Swapping side chains on a minibinder for a phasin

The target is a phasin protein from Sphingomonadales.

Target sequence: MLNERKRAAAPIAKSINEVEASLNATMKHMGELMSNIANARMAPGTRMPLTAGMDASEKLLDAATGVTQTYRTVVEAHADLAQDQADIGLKAVSWGDNHECPPMGDAEEQPAPQLRAV

Starting minibinder sequence: MTGREELEELIERARQEPNPARRALVVGILEALLAAPDLSPEMQKRILEKAAAFVPFVPGGQEDFEEWLRRQ

Co-folded model of the target and the binder:
Amino acid sequence: MLNERKRAAAPIAKSINEVEASLNATMKHMGELMSNIANARMAPGTRMPLTAGMDASEKLLDAATGVTQTYRTVVEAHADLAQDQADIGLKAVSWGDNHECPPMGDAEEQPAPQLRAV
Amino acid sequence: MTGREELEELIERARQEPNPARRALVVGILEALLAAPDLSPEMQKRILEKAAAFVPFVPGGQEDFEEWLRRQ
Repeated sequence: MLNERKRAAAPIAKSINEVEASLNATMKHMGELMSNIANARMAPGTRMPLTAGMDASEKLLDAATGVTQTYRTVVEAHADLAQDQADIGLKAVSWGDNHECPPMGDAEEQPAPQLRAV
Repeated sequence: MTGREELEELIERARQEPNPARRALVVGILEALLAAPDLSPEMQKRILEKAAAFVPFVPGGQEDFEEWLRRQ
């Protein structure tokens, strides 16, 4: 029973972390897109070919609001899933990092030969 | 001054945001405003109103980004 629940929970945790990472990357790219448009418009000697850029800028602002709200909602769902798993006996399962890294006690805490740069 | 100097100050403060996604998003929005001096007055007003929703995320005087998300 408990092992079956852990087995079912791992793909869920992996997927929601991937969703959060994708939304973070999307927010970063949207910011970069807006910066790149701005830089192109301000560049000396560059005629801005994006004549729909002003209507597009308004839509990109709406999209940015939507993506950030979506990200918040996913983060809240992640917390709810973690609470649900704790309620059914899976507490101590980390939903953020639980199945690829060994604990920090993975031998590397004691660095093998250290450079003493002093 | 109608906001250019304020925008430039906000952009500099936004560059201090440690989270890369939030930093790029807020900086990009503010730079888009800075780069559009030839917008019609009506378009400037609409874009400014939408961009103003992101001004509180500039570090140092604004509410936290996650608090802003909570209100949306």

Every structure and outcome here comes from a prediction, and none has been measured.

What does Ile29Ala + Met43Asp do to the starting binder? Its Ile29, on helix 2, rests against target Met34 and Leu61, while Met43, on helix 3, touches target Met54. The result is a large predicted gain, and this mutant becomes the parent sequence, the base for further swaps. Ala29 only grazes its neighbors, and Asp43 has no stable partner. The binder shifts, bringing its Ile47 against target Glu58 and its Lys50 into a salt bridge with that glutamate. A smaller residue at 29 may let the helices settle better, though this mutant cannot separate the swaps.

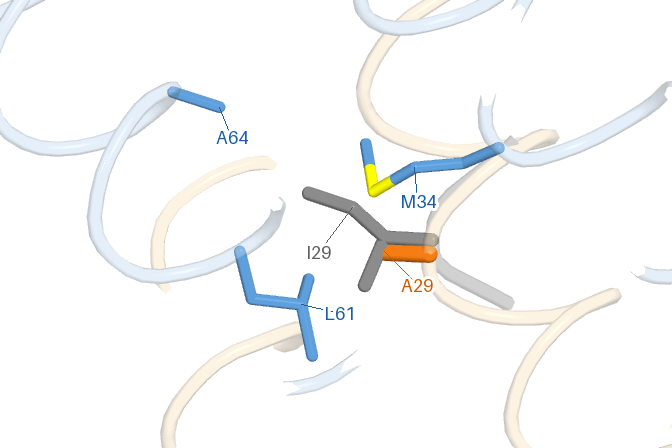
Ile29Ala, with the old side chain in gray, the new one in orange, and target Met34, Leu61 and Ala64 in blue. Each close-up shows one of several predicted models, with close polar atoms joined by dashes; a bond that most other predictions lack is treated as absent in the text.

How does Phe54Arg + Glu63Asp fare? Binder Phe54, on helix 3, lies against target Leu61, Ala64 and Thr65, while Glu63, on helix 4, has no lasting contact. Predicted affinity falls sharply, and the parent sequence stays. The mutant cannot be placed reliably on the target. Putting a charge on a largely nonpolar patch is a plausible cause, but Asp63 may contribute.

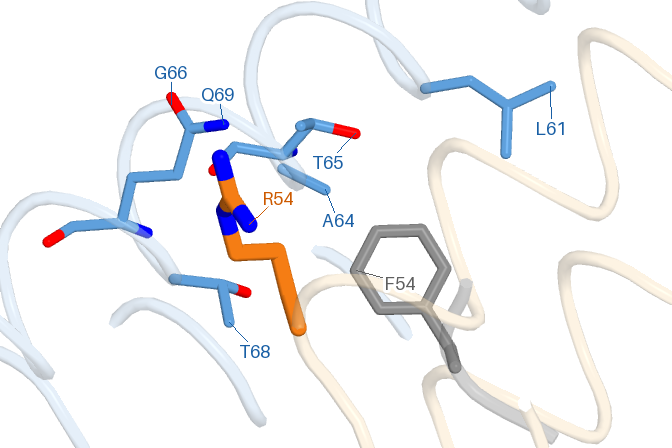
Phe54Arg laid onto the parent's pose, near target Leu61, Ala64 and Thr65.

What about Leu25Val + Asp38Tyr? Binder Leu25, on helix 2, touches target Met27 and Met30, and the binder's loop residue Asp38 just brushes target Thr51. Predicted affinity is about the same, so neither swap is kept. In a shifted pose, Val25 meets target Met27 and Ala64, and Tyr38 lies on target Leu50 and Thr51. Target Leu61 gains binder Ala29 and Lys50 as partners but loses Ile47, so the changes may simply balance.

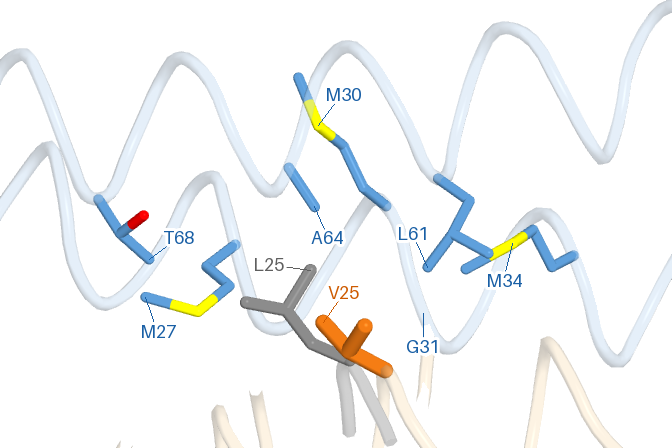
Leu25Val beside target Met27, Met30 and Ala64.

What happens with Leu25Tyr + Lys50Tyr? Binder Leu25 sits against target Met27 and Met30, and Lys50, on helix 3, forms salt bridges with target Glu58 and Asp62. The predicted effect is strongly negative, and the mutant is set aside. No dependable pose emerges. Tyrosine cannot replace lysine's positive charge, and a ring at 25 may crowd the methionines, so either swap could be responsible.

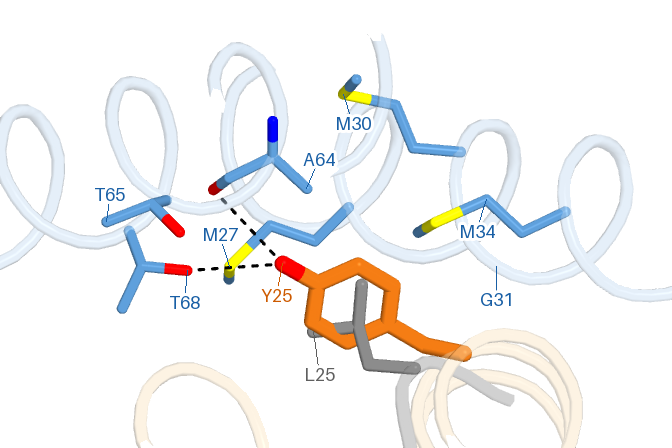
Leu25Tyr with target Met27, Met30 and Met34.

What does Ala36Tyr change? Binder Ala36 sits in the loop after helix 2 and touches target Met54. Predicted affinity rises, and Tyr36 joins the parent sequence. The tyrosine lies against target Arg41, Thr51, Ala52 and Met54, and hydrogen bonds to the backbone of Ala52, Gly53 and Met54. As the pose adjusts, binder Glu31 gains a hydrogen bond to target Asn39, and the backbone of binder Ala35 gains one to target Arg41. A broad ring with a polar tip seems to suit a site offering both packing surface and free backbone groups.

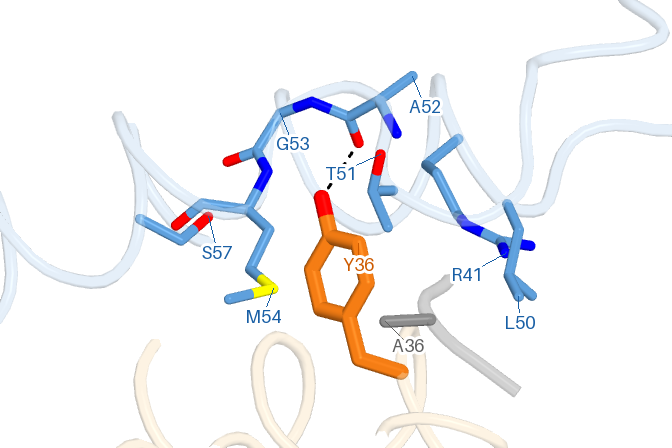
Ala36Tyr among target Arg41, Thr51, Ala52, Gly53 and Met54.

Does Ala35Ser + Phe54Trp make a difference? Binder Ala35, at the end of helix 2, touches target Ala38 and Met42, while Phe54 covers target Leu61, Ala64 and Thr65. The predicted effect is roughly neutral, leaving the parent sequence as it is. Binder Ser35 keeps alanine's contacts and also leans on target Arg41. Trp54 holds target Ala64 but trades Leu61 and Thr65 for Met104. Binder Tyr36 gains a hydrogen bond to target Ser57 as binder Glu31 loses its bond to target Asn39, so gains and losses may cancel.

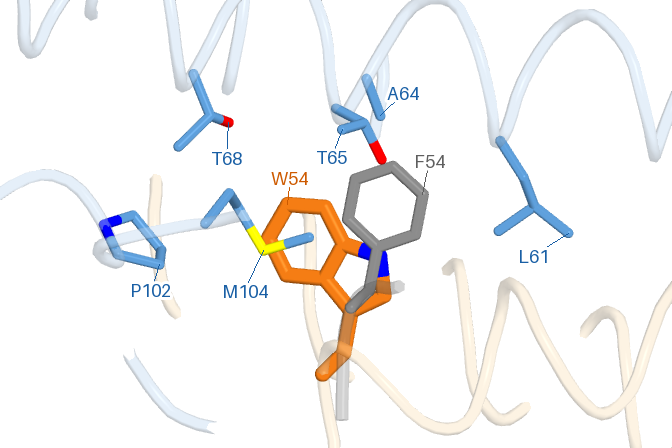
Phe54Trp near target Leu61, Ala64, Thr65 and Met104.

Where does Ala35Gln + Asp43Leu lead? Binder Ala35 nestles against target Ala38 and Met42, and Asp43 now touches target Met54. This mutant brings a large predicted loss and is dropped. Both new residues keep the old partners, but binder Glu31 loses target Asn39 and binder Leu34 loses target Met42. The longer glutamine may nudge helix 2 away, although these modest changes do not fully explain so large a loss.

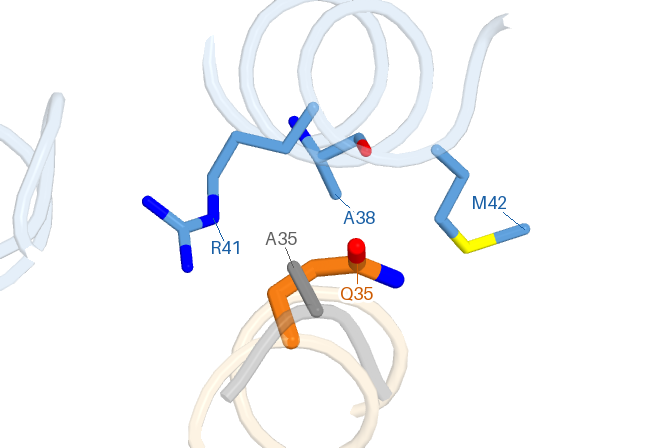
Ala35Gln beside target Ala38, Arg41 and Met42.

How does the binder respond to Phe54Leu + Val58Ile? Its Phe54 spans target Leu61, Ala64 and Thr65, whereas Val58, in the loop after helix 3, has no regular partner. Predicted affinity falls steeply, so the parent sequence stands. Leu54 reaches only target Ala64, Ile58 stays out of contact, and the hydrogen bond to target Asn39 is lost. Leucine is hydrophobic too, but it probably covers this patch less well than a flat ring. An effect of Ile58 cannot be excluded.

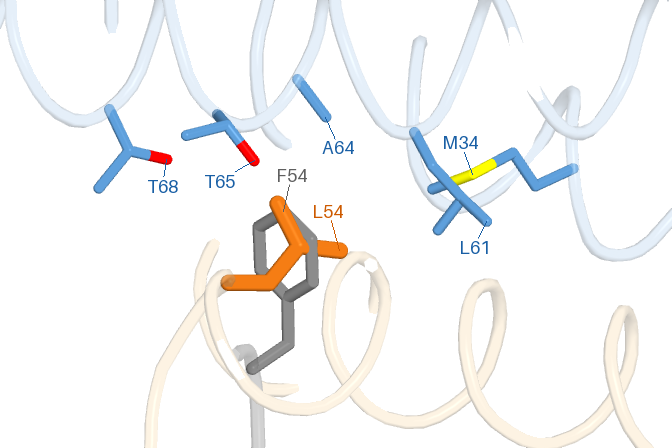
Phe54Leu with target Leu61, Ala64 and Thr65.

What comes of Glu17Arg + Phe54Trp? Binder Glu17 is a loop residue with no consistent target contact, and Phe54 again starts on target Leu61, Ala64 and Thr65. The predicted loss is large, and neither swap is retained. There is no trustworthy pose to explain it. Trp54 is tolerated alongside Ala35Ser, which casts suspicion on the charge reversal at 17 or on this particular combination.

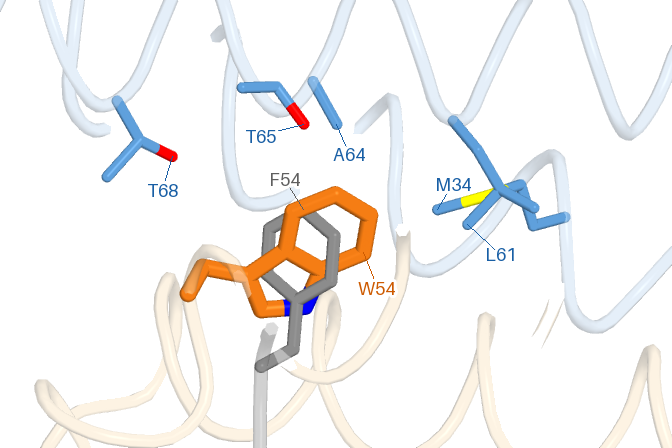
Phe54Trp near target Met34, Leu61, Ala64 and Thr65.

And Tyr36Leu + Ala51Ile? Binder Tyr36 touches target Arg41 and the stretch from Thr51 to Met54, while Ala51, on helix 3, only skims target Leu61. The predicted effect is negative, and the parent sequence is unchanged. Leu36 keeps only target Met54, and Ile51 finds no lasting partner. The binder shifts, picking up target Asn24 and Arg72 but giving up its hydrogen bond to Asn39. The likeliest cost is tyrosine's hydrogen bonding to the target backbone, which a leucine side chain cannot supply.

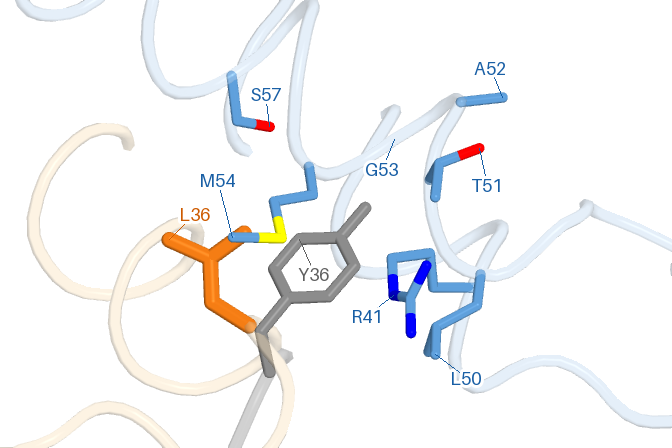
Tyr36Leu among target Arg41, Thr51, Ala52 and Met54.

What is the effect of Ala32Ser + Phe57Met? Binder Ala32, on helix 2, lightly touches target Ala38 and Ser57, and Phe57, on helix 3, rests on target Thr68 and Met104. There is a predicted gain, and both swaps enter the parent sequence. Ser32 grazes target Met34, Ala38 and Ser57, while Met57 keeps only target Thr68. Binder Tyr36 now touches and hydrogen bonds to target Ser57, releasing the backbone of Ala52. A better seated tyrosine might account for the gain, but neither swap can be credited alone.

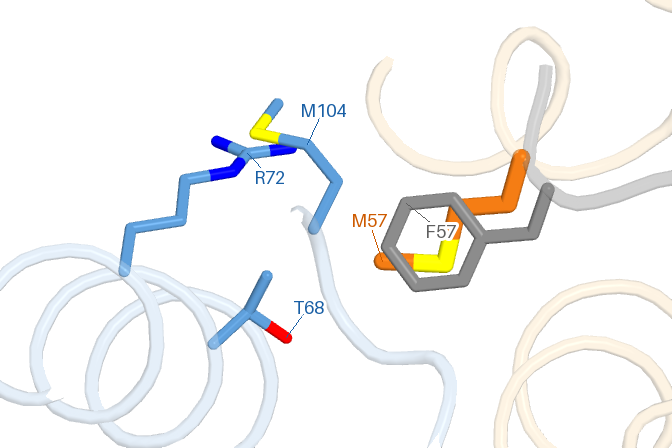
Phe57Met beside target Thr68, Arg72 and Met104.

Does Asp43Met, a return to the starting residue, matter? Binder Asp43 lies against target Met54. Predicted affinity is essentially unchanged, and aspartate stays. Met43 touches the same residue, and binder Leu39 adds a contact with target Leu50. This suggests that Ile29Ala drives the gain in the first mutant, although the surrounding sequence is now different.

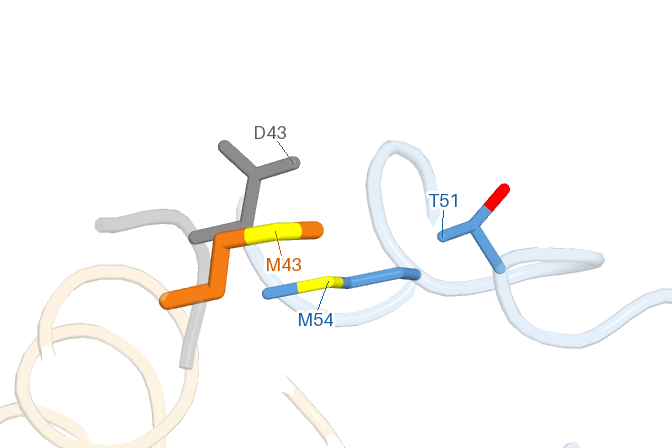
Asp43Met next to target Thr51 and Met54.

What does Arg4Tyr do on helix 1? Binder Arg4 makes only glancing contact with target Met42. Predicted affinity falls, so arginine remains. Tyr4 has no stable partner, and elsewhere binder Glu31 loses its hydrogen bond to target Asn39 and binder Lys50 its salt bridge to target Glu58. The effect looks indirect, and the local contacts do not explain it.

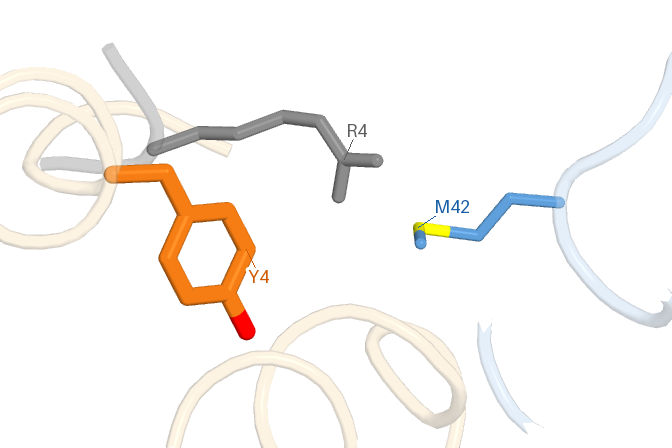
Arg4Tyr with target Met42.

What follows from Leu25Lys + Ile47Met? Binder Leu25 touches target Met27, and Ile47, on helix 3, sits against target Met54, Glu58 and Leu61. The outcome is a large predicted loss, and the parent sequence holds. The pose is too uncertain to read contacts from. Lysine would bring a charge beside a nonpolar methionine, which is a likely penalty, but replacing branched isoleucine with a more flexible chain could also loosen the fit.

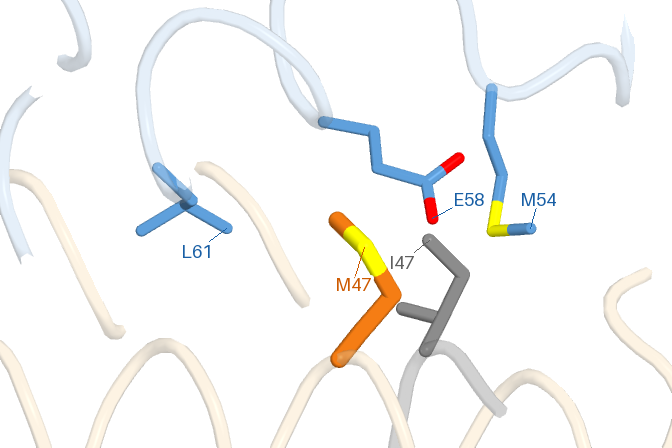
Ile47Met beside target Met54, Glu58 and Leu61.

How does Tyr36Thr compare with the parent sequence? Binder Tyr36 lies against target Arg41, Gly53, Met54 and Ser57, hydrogen bonding to Ser57 and the backbone of Gly53 and Met54. The swap gives a predicted loss and is not kept. Thr36 scarcely reaches target Met54, those hydrogen bonds vanish, and the pose shifts. Threonine has a hydroxyl too, so tyrosine's advantage probably depends on the reach and packing surface of its ring.

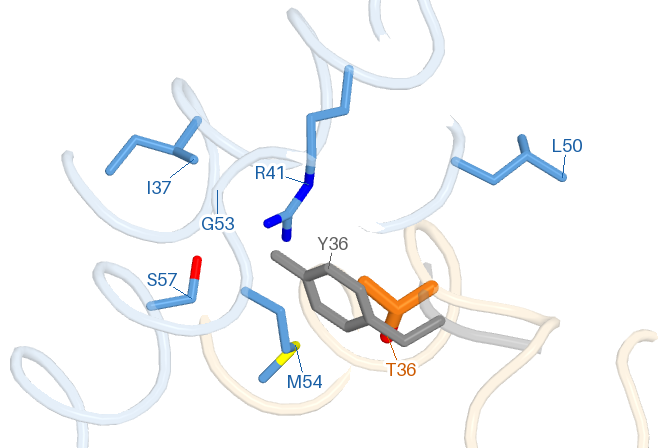
Tyr36Thr among target Arg41, Gly53, Met54 and Ser57.

What does Leu34Met + Arg46Glu bring? Binder Leu34, on helix 2, rests on target Met42, while Arg46, on helix 3, forms a salt bridge with target Glu58. The predicted effect is negative, and both swaps are left behind. Binder Met34 keeps the contact with target Met42, but Glu46 loses the salt bridge and sits close to the similarly charged target Asp62. Binder Lys50 also lets go of target Glu58. Repulsion from this acidic patch is the more likely cause.

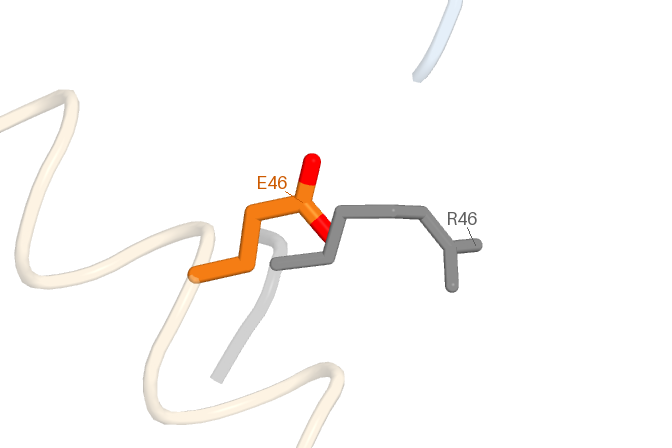
Arg46Glu, with the parent binder laid onto the mutant's pose and no target residue near enough to draw.

How does Ala24Asp + Arg46Glu turn out? Binder Ala24, on helix 2, touches target Lys28 and Gly31, and Arg46 again starts paired with target Glu58. Predicted affinity falls a long way, so the parent sequence is retained. Asp24 makes a salt bridge with target Lys28 but also lies against the negatively charged target Glu32. Glu46 still touches target Glu58, though neither it nor binder Lys50 forms a salt bridge there. The new ion pair apparently cannot make up for two lost ones and for acids placed next to acids.

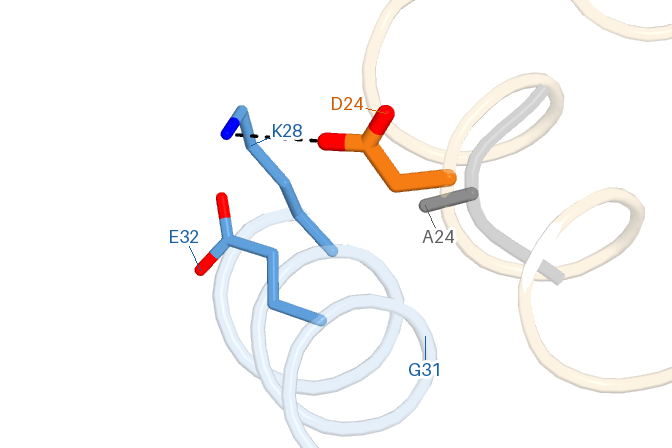
Ala24Asp with target Lys28, Gly31 and Glu32.

The best design overall carries Ile29Ala + Ala32Ser + Ala36Tyr + Met43Asp + Phe57Met, a large predicted gain over the start, with a confidently modelled interface.

Final sequence: MTGREELEELIERARQEPNPARRALVVGALESLLAYPDLSPEDQKRILEKAAAFVPMVPGGQEDFEEWLRRQ

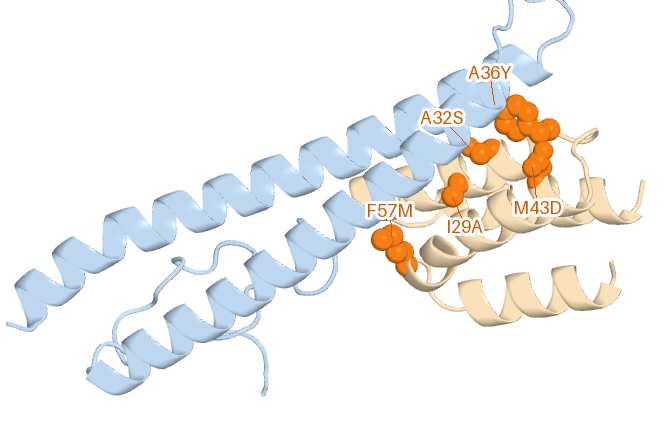
The whole final complex, with the target in pale blue, the binder in pale orange, and side chains that differ from the start as orange spheres.

The predictions favor a binder that meets this target with helices 2 and 3 and the loop between them. The clearest preference is for tyrosine at binder position 36, where it packs against target Arg41 and Met54 and hydrogen bonds to Ser57 and nearby backbone. Designs with alanine, leucine or threonine there all fare worse. Positive side chains at binder positions 46 and 50 complement target Glu58 and Asp62, and binder Glu31 adds hydrogen bonds to target Ser35 and Asn39.

The remaining preferences rest mostly on paired swaps and are less certain. The predictions favor aliphatic residues at binder positions 25 and 47, small ones at 29 and 35, Ser32 together with Met57, and an aromatic ring at 54, most dependably phenylalanine, over target Leu61, Ala64 and Thr65. Binder position 43 accepts either aspartate or methionine. The changes to avoid in the binder, by these predictions, are an acid at 46, loss of the positive charge at 50, a charge at 25 or 54, and added bulk at 25 or 35.